# Antibody Fv design against a bacterial NlpC/P60 family protein

Target sequence (residues cited without a prefix): MTAARSGVGGEYKWGSAEFKSWDASGLVAWVYQDQGVQVPRTAPWTVGTRTESPQPGDLVAQDWNPDRNRWEHVGVYVGQGRMVSAVNESTGTREHPVTQTGSDPVYFDILGGQ

Starting Fv (heavy chain H:, light chain L:, each numbered sequentially): VH: EVQLVESGGGLVQPGGSLRLSCAASGFTVSNNQMSWVRQAPGKGLEWVSVIYVEGYTSYADSVKGRFTISRHNSKNTLYLQMNSLRAEDTAVYYCARFLVRSAVWGQGTTVTVSS VL: DIVMTQSPSFLSASVGDRVTITCRASQGIYTFLAWYQQKPGKAPKLLIYAASKLASGVPSRFSGSGSGTEFTLTISSLQPEDFATYYCQQTSEPDAYTFGQGTKLEIK

Predicted structure:
Amino acid sequence: MTAARSGVGGEYKWGSAEFKSWDASGLVAWVYQDQGVQVPRTAPWTVGTRTESPQPGDLVAQDWNPDRNRWEHVGVYVGQGRMVSAVNESTGTREHPVTQTGSDPVYFDILGGQ
Amino acid sequence: EVQLVESGGGLVQPGGSLRLSCAASGFTVSNNQMSWVRQAPGKGLEWVSVIYVEGYTSYADSVKGRFTISRHNSKNTLYLQMNSLRAEDTAVYYCARFLVRSAVWGQGTTVTVSS
Amino acid sequence: DIVMTQSPSFLSASVGDRVTITCRASQGIYTFLAWYQQKPGKAPKLLIYAASKLASGVPSRFSGSGSGTEFTLTISSLQPEDFATYYCQQTSEPDAYTFGQGTKLEIK
Repeated sequence: MTAARSGVGGEYKWGSAEFKSWDASGLVAWVYQDQGVQVPRTAPWTVGTRTESPQPGDLVAQDWNPDRNRWEHVGVYVGQGRMVSAVNESTGTREHPVTQTGSDPVYFDILGGQ
Repeated sequence: EVQLVESGGGLVQPGGSLRLSCAASGFTVSNNQMSWVRQAPGKGLEWVSVIYVEGYTSYADSVKGRFTISRHNSKNTLYLQMNSLRAEDTAVYYCARFLVRSAVWGQGTTVTVSS
Repeated sequence: DIVMTQSPSFLSASVGDRVTITCRASQGIYTFLAWYQQKPGKAPKLLIYAASKLASGVPSRFSGSGSGTEFTLTISSLQPEDFATYYCQQTSEPDAYTFGQGTKLEIK
């Protein structure tokens, strides 16, 4: 959570995962790497377990595109219906309601809630 | 405890069909990416197929068009339908779940394709 | 698909030796590389994930390093139970988790 919130105010940069200069999946990859966990750069959800009981730290995935075989937006859940994500080039990285970037989100437990 | 158990292997003639099953316990198959990996006698590991949580499937070129990965959610079981079998498909077939820090494999089931 | 190439294919060494196995990827995979140990008649066992991180329960004599296209697995002091075949696996492309051809390690 702390790592995700530290990126708030960062710029959106397509194809990047550098601190505060990243796209949506780049922010996610950076946040998990800060926790010692490496996720695939373009498909970070694939190493996680889908959950219907999301916890802070889980991956939020929105807008599945079957033509591209990917979630078009991803971020980090921070609790209470809120997430941190790199939204787009004009908005940058924000903590925001999950519903702002899509409806019907899917959550993945990455950090291995055993 | 997390466990995968393959079944359905056997002897089949070239051109035949076989369906492998992988029963999971300790986790829900439909909530995880699942894979099939095979190993021909005396050979290395070969990735065969994957299914995503979202239903996307992908296949190695050597089996594309002949094999189909699927799952049955209420049975918590992963399947591999193998059609148009060839001698080079002879192998031990493993199902597997690869997460960020762990990998779970079944014990394998043997498929022999021979006249 | 990313092609993984291991060297050597076959290695013979004595108990106590330091051994190194190399894995090369056909394109950059950052540190998305796993190492497995497989003993005859058994399923593979995860040793290393993320190129350098030790899996749970794996002895500290095993270590991994590398990034990009070149990776190594090192056993710092070879033990009799380390007789096995070792495989690398790229985990960069999750829709095609491909493996190296394997390295068979024999203990003299």

All structures and binding outcomes here were computational predictions, not experimental measurements.

## Trial 1

H:Leu99Gly/L:Ser92Val/L:Pro94Asp altered both CDR3 loops. H:Leu99 had grazed Val47, Gly48 and Thr49, L:Ser92 had brushed Pro40, and L:Pro94 had rested against Pro40 and Thr46. The variant scored far below the baseline, the starting design, and yielded no reliable complex. Putting a charge in place of proline's nonpolar ring may have hurt, but the replacements were not tested separately.

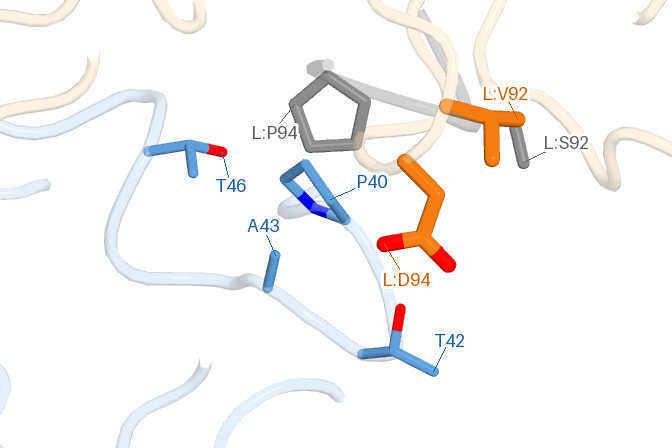
L:Pro94Asp and L:Ser92Val overlaid on the earlier pose near Pro40 and Thr46, with old side chains gray, new ones orange and target residues blue. Throughout, dashed lines are the polar contacts of just the one model drawn; the text follows the consensus of the predictions, so the two can differ.

## Trial 2

Three charges arrived with H:Asn31Asp/H:Val53Lys/L:Phe32Glu. H:Asn31 had packed on Arg50 and shared a backbone hydrogen bond with it, H:Val53 had touched Arg50 and Phe108, and L:Phe32 had covered Gln38, Val39 and Pro40. The modelled interaction became much weaker, and its geometry uncertain. Charging two hydrophobic contacts was plausibly costly, though no single cause was isolated.

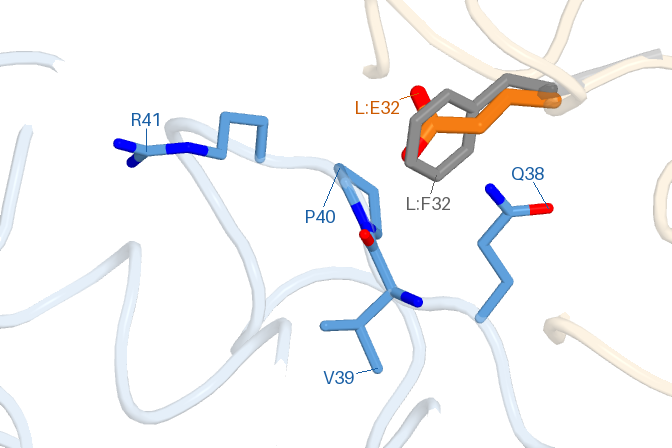
L:Phe32Glu overlaid on the earlier pose beside Gln38, Val39, Pro40 and Arg41.

## Trial 3

H:Asn31Phe put an aromatic ring at the CDR-H1 position that met Arg50. The variant scored level with the baseline and was not kept. Phenylalanine retained the backbone bond and packing with Arg50, and also reached Glu52. Because that bond needs no particular side chain, it may have been what mattered most here.

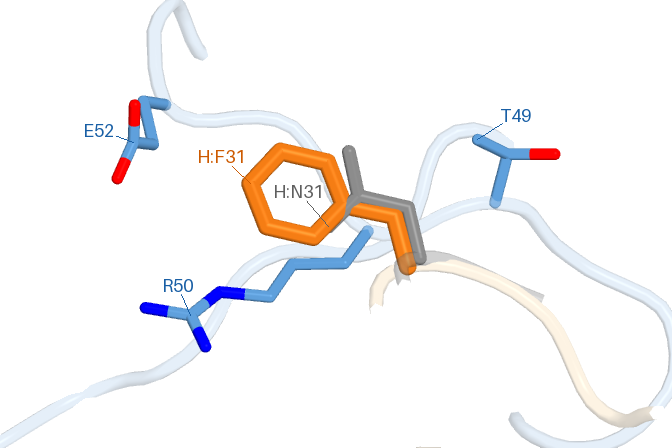
H:Asn31Phe with Thr49, Arg50 and Glu52.

## Trial 4

L:Phe32Met exchanged the CDR-L1 ring lying over Gln38, Val39 and Pro40 for a flexible hydrophobic chain. This was expected to enhance affinity, and it became the baseline. Methionine touched the same residues, so the contacts alone did not explain the gain. It may have followed the loop's contour better than a rigid ring.

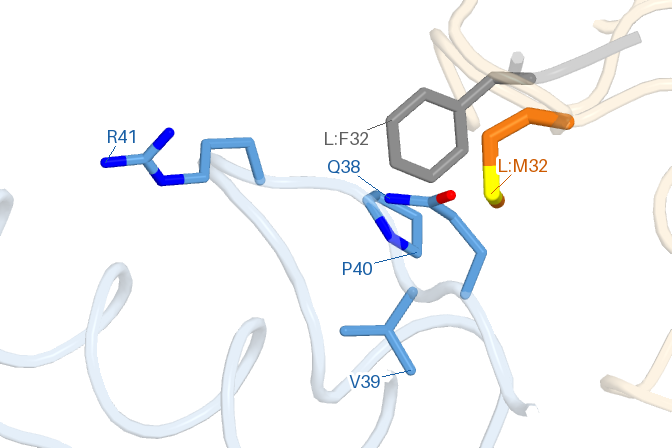
L:Phe32Met with Gln38, Val39, Pro40 and Arg41.

## Trial 5

Next door, L:Thr31Met replaced a residue that hydrogen-bonded to Gln38. Predicted affinity was essentially unchanged, and threonine stayed. Methionine packed against Gln38 instead, as did L:Ala50, while H:Leu99 met Gln114. The added packing perhaps just offset the lost bond.

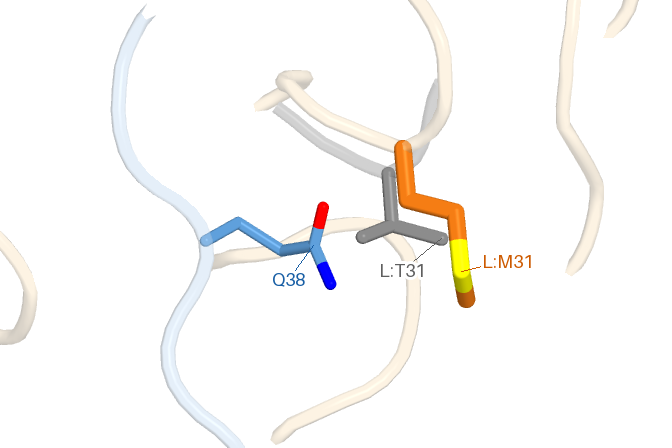
L:Thr31Met with Gln38.

## Trial 6

H:Val53Asp placed an acid in CDR-H2, where valine had sat against Arg50 and Phe108. The design was far inferior by the score, with no dependable binding pose. Although aspartate might seem a partner for arginine, this spot probably needed a nonpolar group against the phenyl ring and arginine's aliphatic stem. That reading also fitted trial 2, which included lysine here.

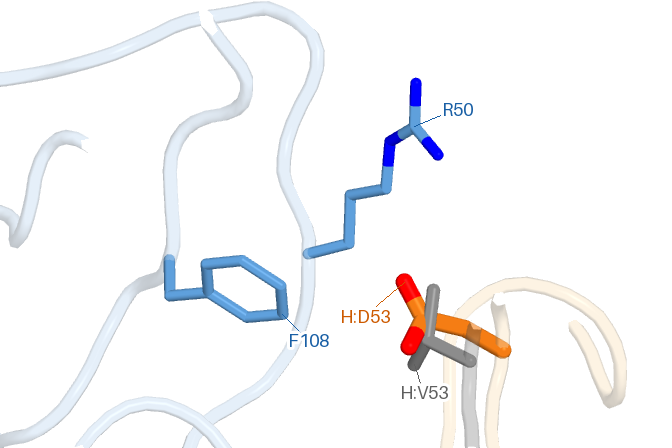
H:Val53Asp with Arg50 and Phe108.

## Trial 7

H:Asn31Phe, at the Arg50 contact, was tried again with L:Met32 now present. The modelled interaction was about as strong as the baseline's, which stood. Once more the Arg50 contacts survived and the ring reached Glu52, to no evident benefit.

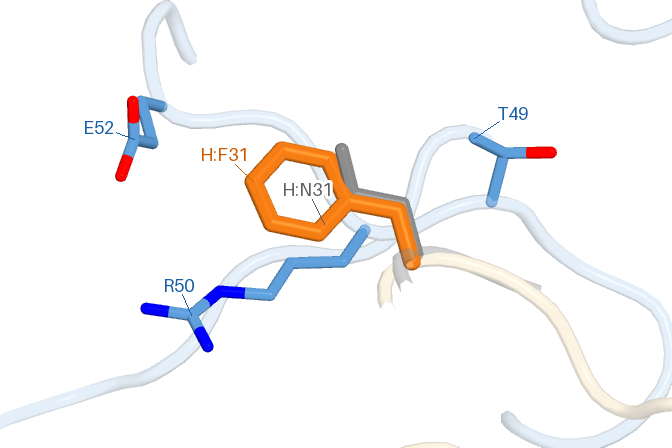
H:Asn31Phe beside Thr49, Arg50 and Glu52.

## Trial 8

H:Asn31Thr/H:Gln33Ser/H:Glu54Leu changed the Arg50 partner, a glutamine that skimmed Thr46, and a glutamate that packed on Trp64 and Trp71 and hydrogen-bonded to the latter. The set was expected to reduce affinity sharply, and the Fv could not be placed with confidence. Leucine cannot accept a hydrogen bond from tryptophan, making it one suspect among the three.

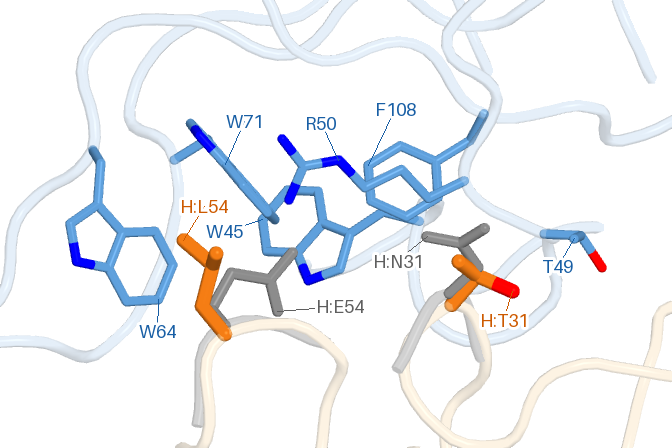
H:Glu54Leu and H:Asn31Thr with Trp45, Arg50, Trp64 and Trp71.

## Trial 9

H:Gln33Trp greatly enlarged a CDR-H1 residue that had only slight contact with Thr46. It scored far below the baseline, and no trustworthy pose emerged. The indole probably did not fit: a light contact need not mean spare room.

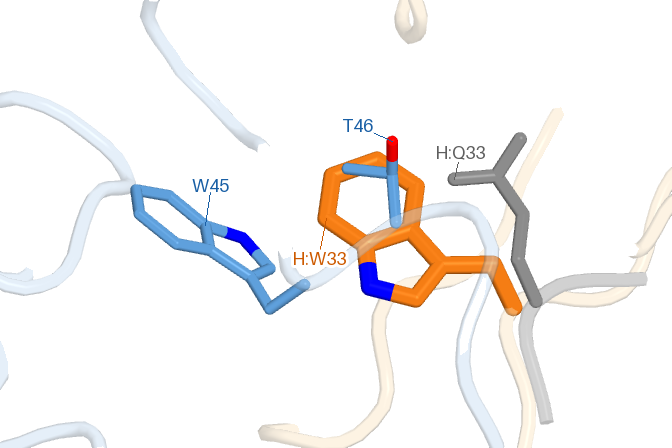
H:Gln33Trp with Trp45 and Thr46.

## Trial 10

H:Asn32Trp replaced an asparagine that lay against Thr49 and hydrogen-bonded to it. The modelled interaction weakened greatly, leaving the complex poorly defined. Tryptophan likely both removed the bond and crowded a site suited to a small polar residue.

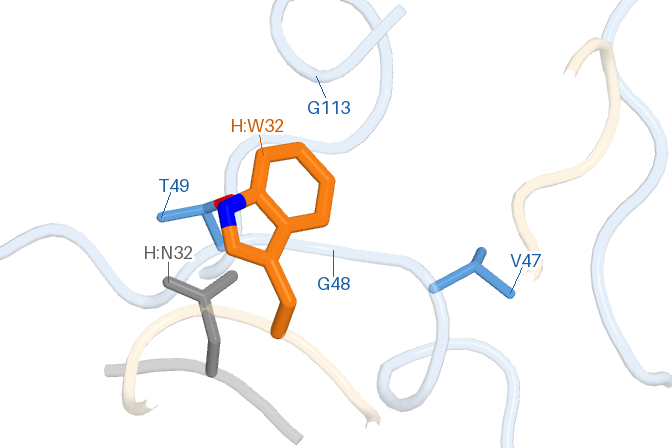
H:Asn32Trp with Val47, Gly48, Thr49 and Gly113.

## Trial 11

H:Tyr56Met/H:Leu99Asn/H:Arg101Asn spanned CDR-H2 and CDR-H3. H:Tyr56 had packed on Asn69, H:Leu99 had grazed Val47 through Thr49, and H:Arg101 had leaned on Gln114. The result was inferior to the baseline by the score.

Methionine scarcely reached Asn69, while H:Asn99, H:Asn101 and H:Gln33 hydrogen-bonded to the backbones of Val47, Leu111 and Thr46, respectively. Such bonds must displace water, and these apparently did not repay the lost packing.

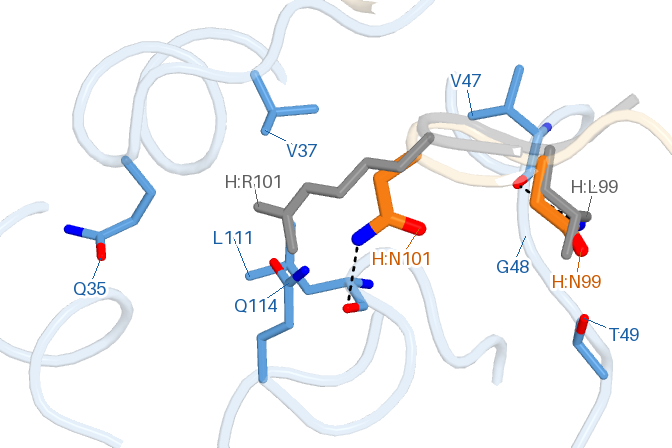
H:Arg101Asn and H:Leu99Asn with Val47, Thr49, Leu111 and Gln114.

## Trial 12

H:Val100Ala trimmed a CDR-H3 side chain that touched Val37 and Val47. The modelled interaction got stronger, and the variant became the baseline.

Alanine still packed on Val47 and made a backbone hydrogen bond with it. H:Arg101 shifted from Gln114 to Val37, and L:Ala50 met Gln38. The smaller residue may have let the loop settle more comfortably.

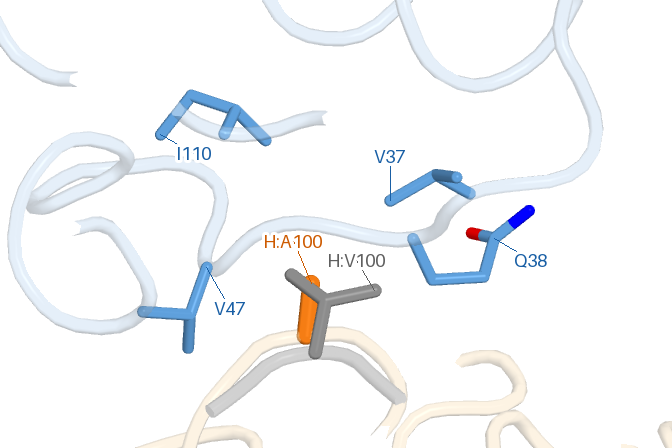
H:Val100Ala with Val37, Gln38, Val47 and Ile110.

## Trial 13

H:Asn31Phe again replaced the asparagine against Arg50, this time with H:Ala100 present. It scored about the same as the baseline and was dropped. The ring kept Arg50 and added Glu52 as before, while L:Tyr30 lost its contact with Arg41.

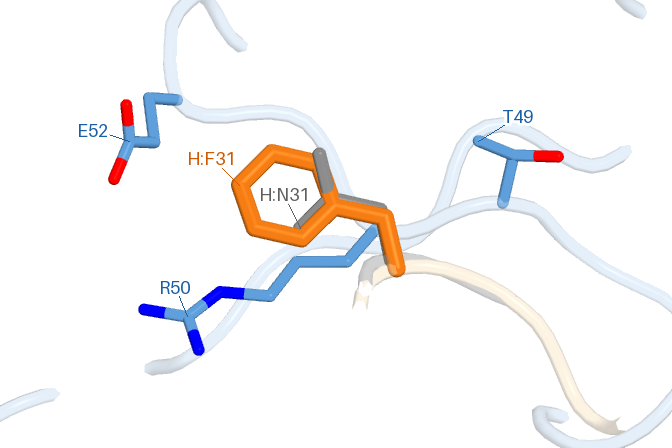
H:Asn31Phe near Thr49, Arg50 and Glu52.

## Trial 14

H:Glu54Asp shortened by one carbon an acid that now hydrogen-bonded to Trp45 and Trp71 and packed on Trp64 and Trp71. This was expected to reduce affinity substantially.

Aspartate kept the packing but made neither bond. H:Leu99 gained contact with Val47, whereas L:Pro94 lost Pro40 and Thr46, and L:Ala50 lost Gln38. Charge alone was evidently insufficient, and glutamate's reach probably helped seat the whole Fv.

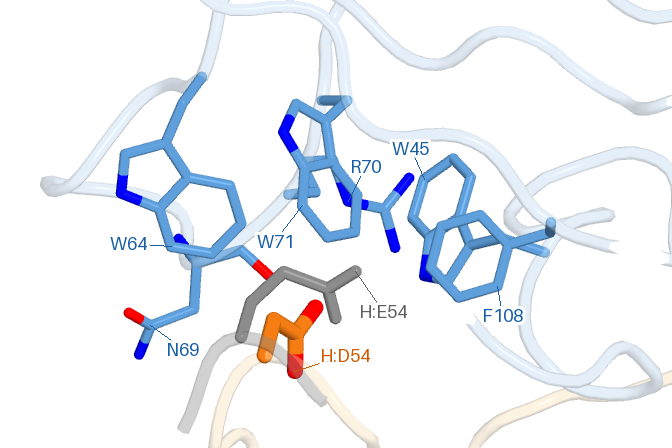
H:Glu54Asp with Trp45, Trp64 and Trp71.

## Trial 15

H:Asn32Pro/H:Glu54Ala/L:Tyr30Ile replaced the hydrogen-bond partner of Thr49, the glutamate among the tryptophans, and a tyrosine resting on Arg41. The variant was far inferior by the score and had no credible pose. Losing the polar side chains at H:32 and H:54 was a likely cause, consistent with trials 10 and 14, though the individual effects were unresolved.

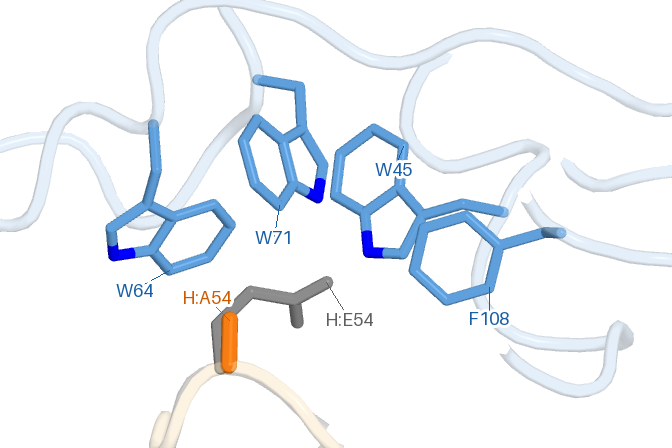
H:Glu54Ala overlaid on the earlier pose among Trp45, Trp64, Trp71 and Phe108.

## Trial 16

In H:Leu99Phe/L:Lys53Asp/L:Asp95Ser, the outgoing leucine had packed on Gly48, the CDR-L2 lysine had touched Gly36, and the CDR-L3 aspartate had made no lasting target contact. The combination scored above the baseline, and all three replacements were carried forward.

H:Phe99 and H:Arg101 packed on Gln114, and H:Ala100 traded its backbone bond with Val47 for one with Gln114. H:Tyr56 gained Trp64, while H:Arg101 lost Val37 and L:Ala50 lost Gln38. Neither new light-chain residue contacted the target consistently. The regrouping of CDR-H3 around Gln114 may have supplied the gain, but no single replacement could be credited.

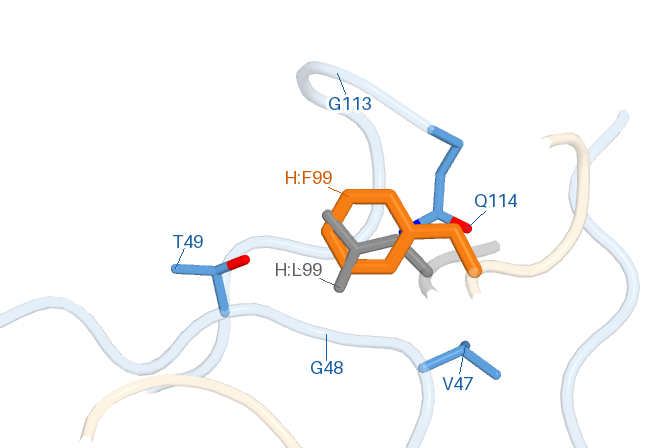
H:Leu99Phe with Val47, Gly48, Thr49, Gly113 and Gln114.

## Trial 17

L:Glu93Asp shortened a CDR-L3 residue that just reached Thr42. The modelled interaction got weaker, so glutamate was retained. Aspartate had no persistent target contact. So faint a loss explained the drop poorly, and an effect on loop shape was possible.

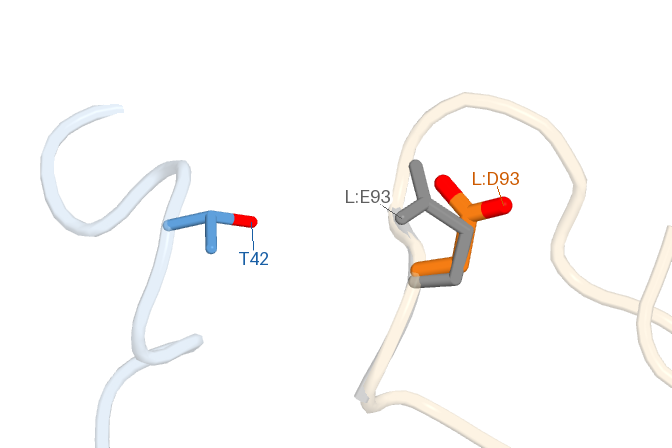
L:Glu93Asp with Thr42.

## Final design

The best design, from trial 16, carried H:Leu99Phe/H:Val100Ala/L:Phe32Met/L:Lys53Asp/L:Asp95Ser. It scored far above the start, with a confidently predicted interface.

Final sequence: VH: EVQLVESGGGLVQPGGSLRLSCAASGFTVSNNQMSWVRQAPGKGLEWVSVIYVEGYTSYADSVKGRFTISRHNSKNTLYLQMNSLRAEDTAVYYCARFFARSAVWGQGTTVTVSS VL: DIVMTQSPSFLSASVGDRVTITCRASQGIYTMLAWYQQKPGKAPKLLIYAASDLASGVPSRFSGSGSGTEFTLTISSLQPEDFATYYCQQTSEPSAYTFGQGTKLEIK

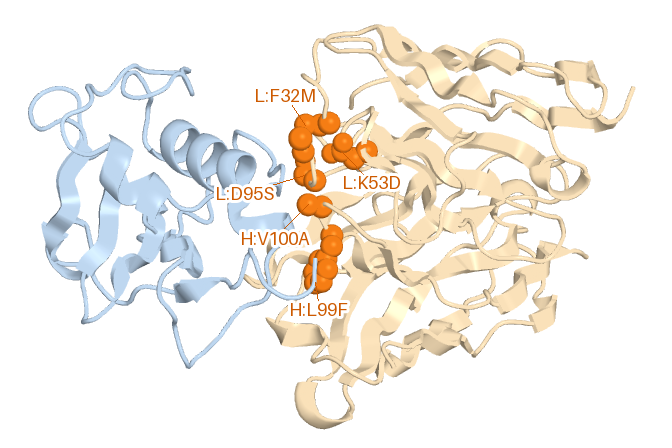
The whole final complex, with the target pale blue, the binder pale orange and side chains differing from the start as orange spheres.

## What the predictions favored

On the heavy chain, the predictions favored glutamate at H:54, long enough to bond to Trp45 and Trp71, a nonpolar valine at H:53 against Arg50 and Phe108, and a small polar asparagine at H:32 for Thr49. H:31 held Arg50 through its backbone and accepted either asparagine or phenylalanine. In CDR-H3, alanine was preferred to valine at H:100, and the final loop, including H:Phe99, gathered around Gln114. That residue ends the modelled chain and may be mobile, so its contacts deserve caution.

On the light chain, flexible, hydrophobic methionine at L:32 suited Gln38 through Pro40, and L:Pro94 packed on Pro40, Ala43 and Thr46.

The predictions argued against charge at H:53, tryptophan at H:32 or H:33, and shortening the glutamates at H:54 or L:93. Extra contacts or hydrogen bonds did not by themselves raise predicted affinity.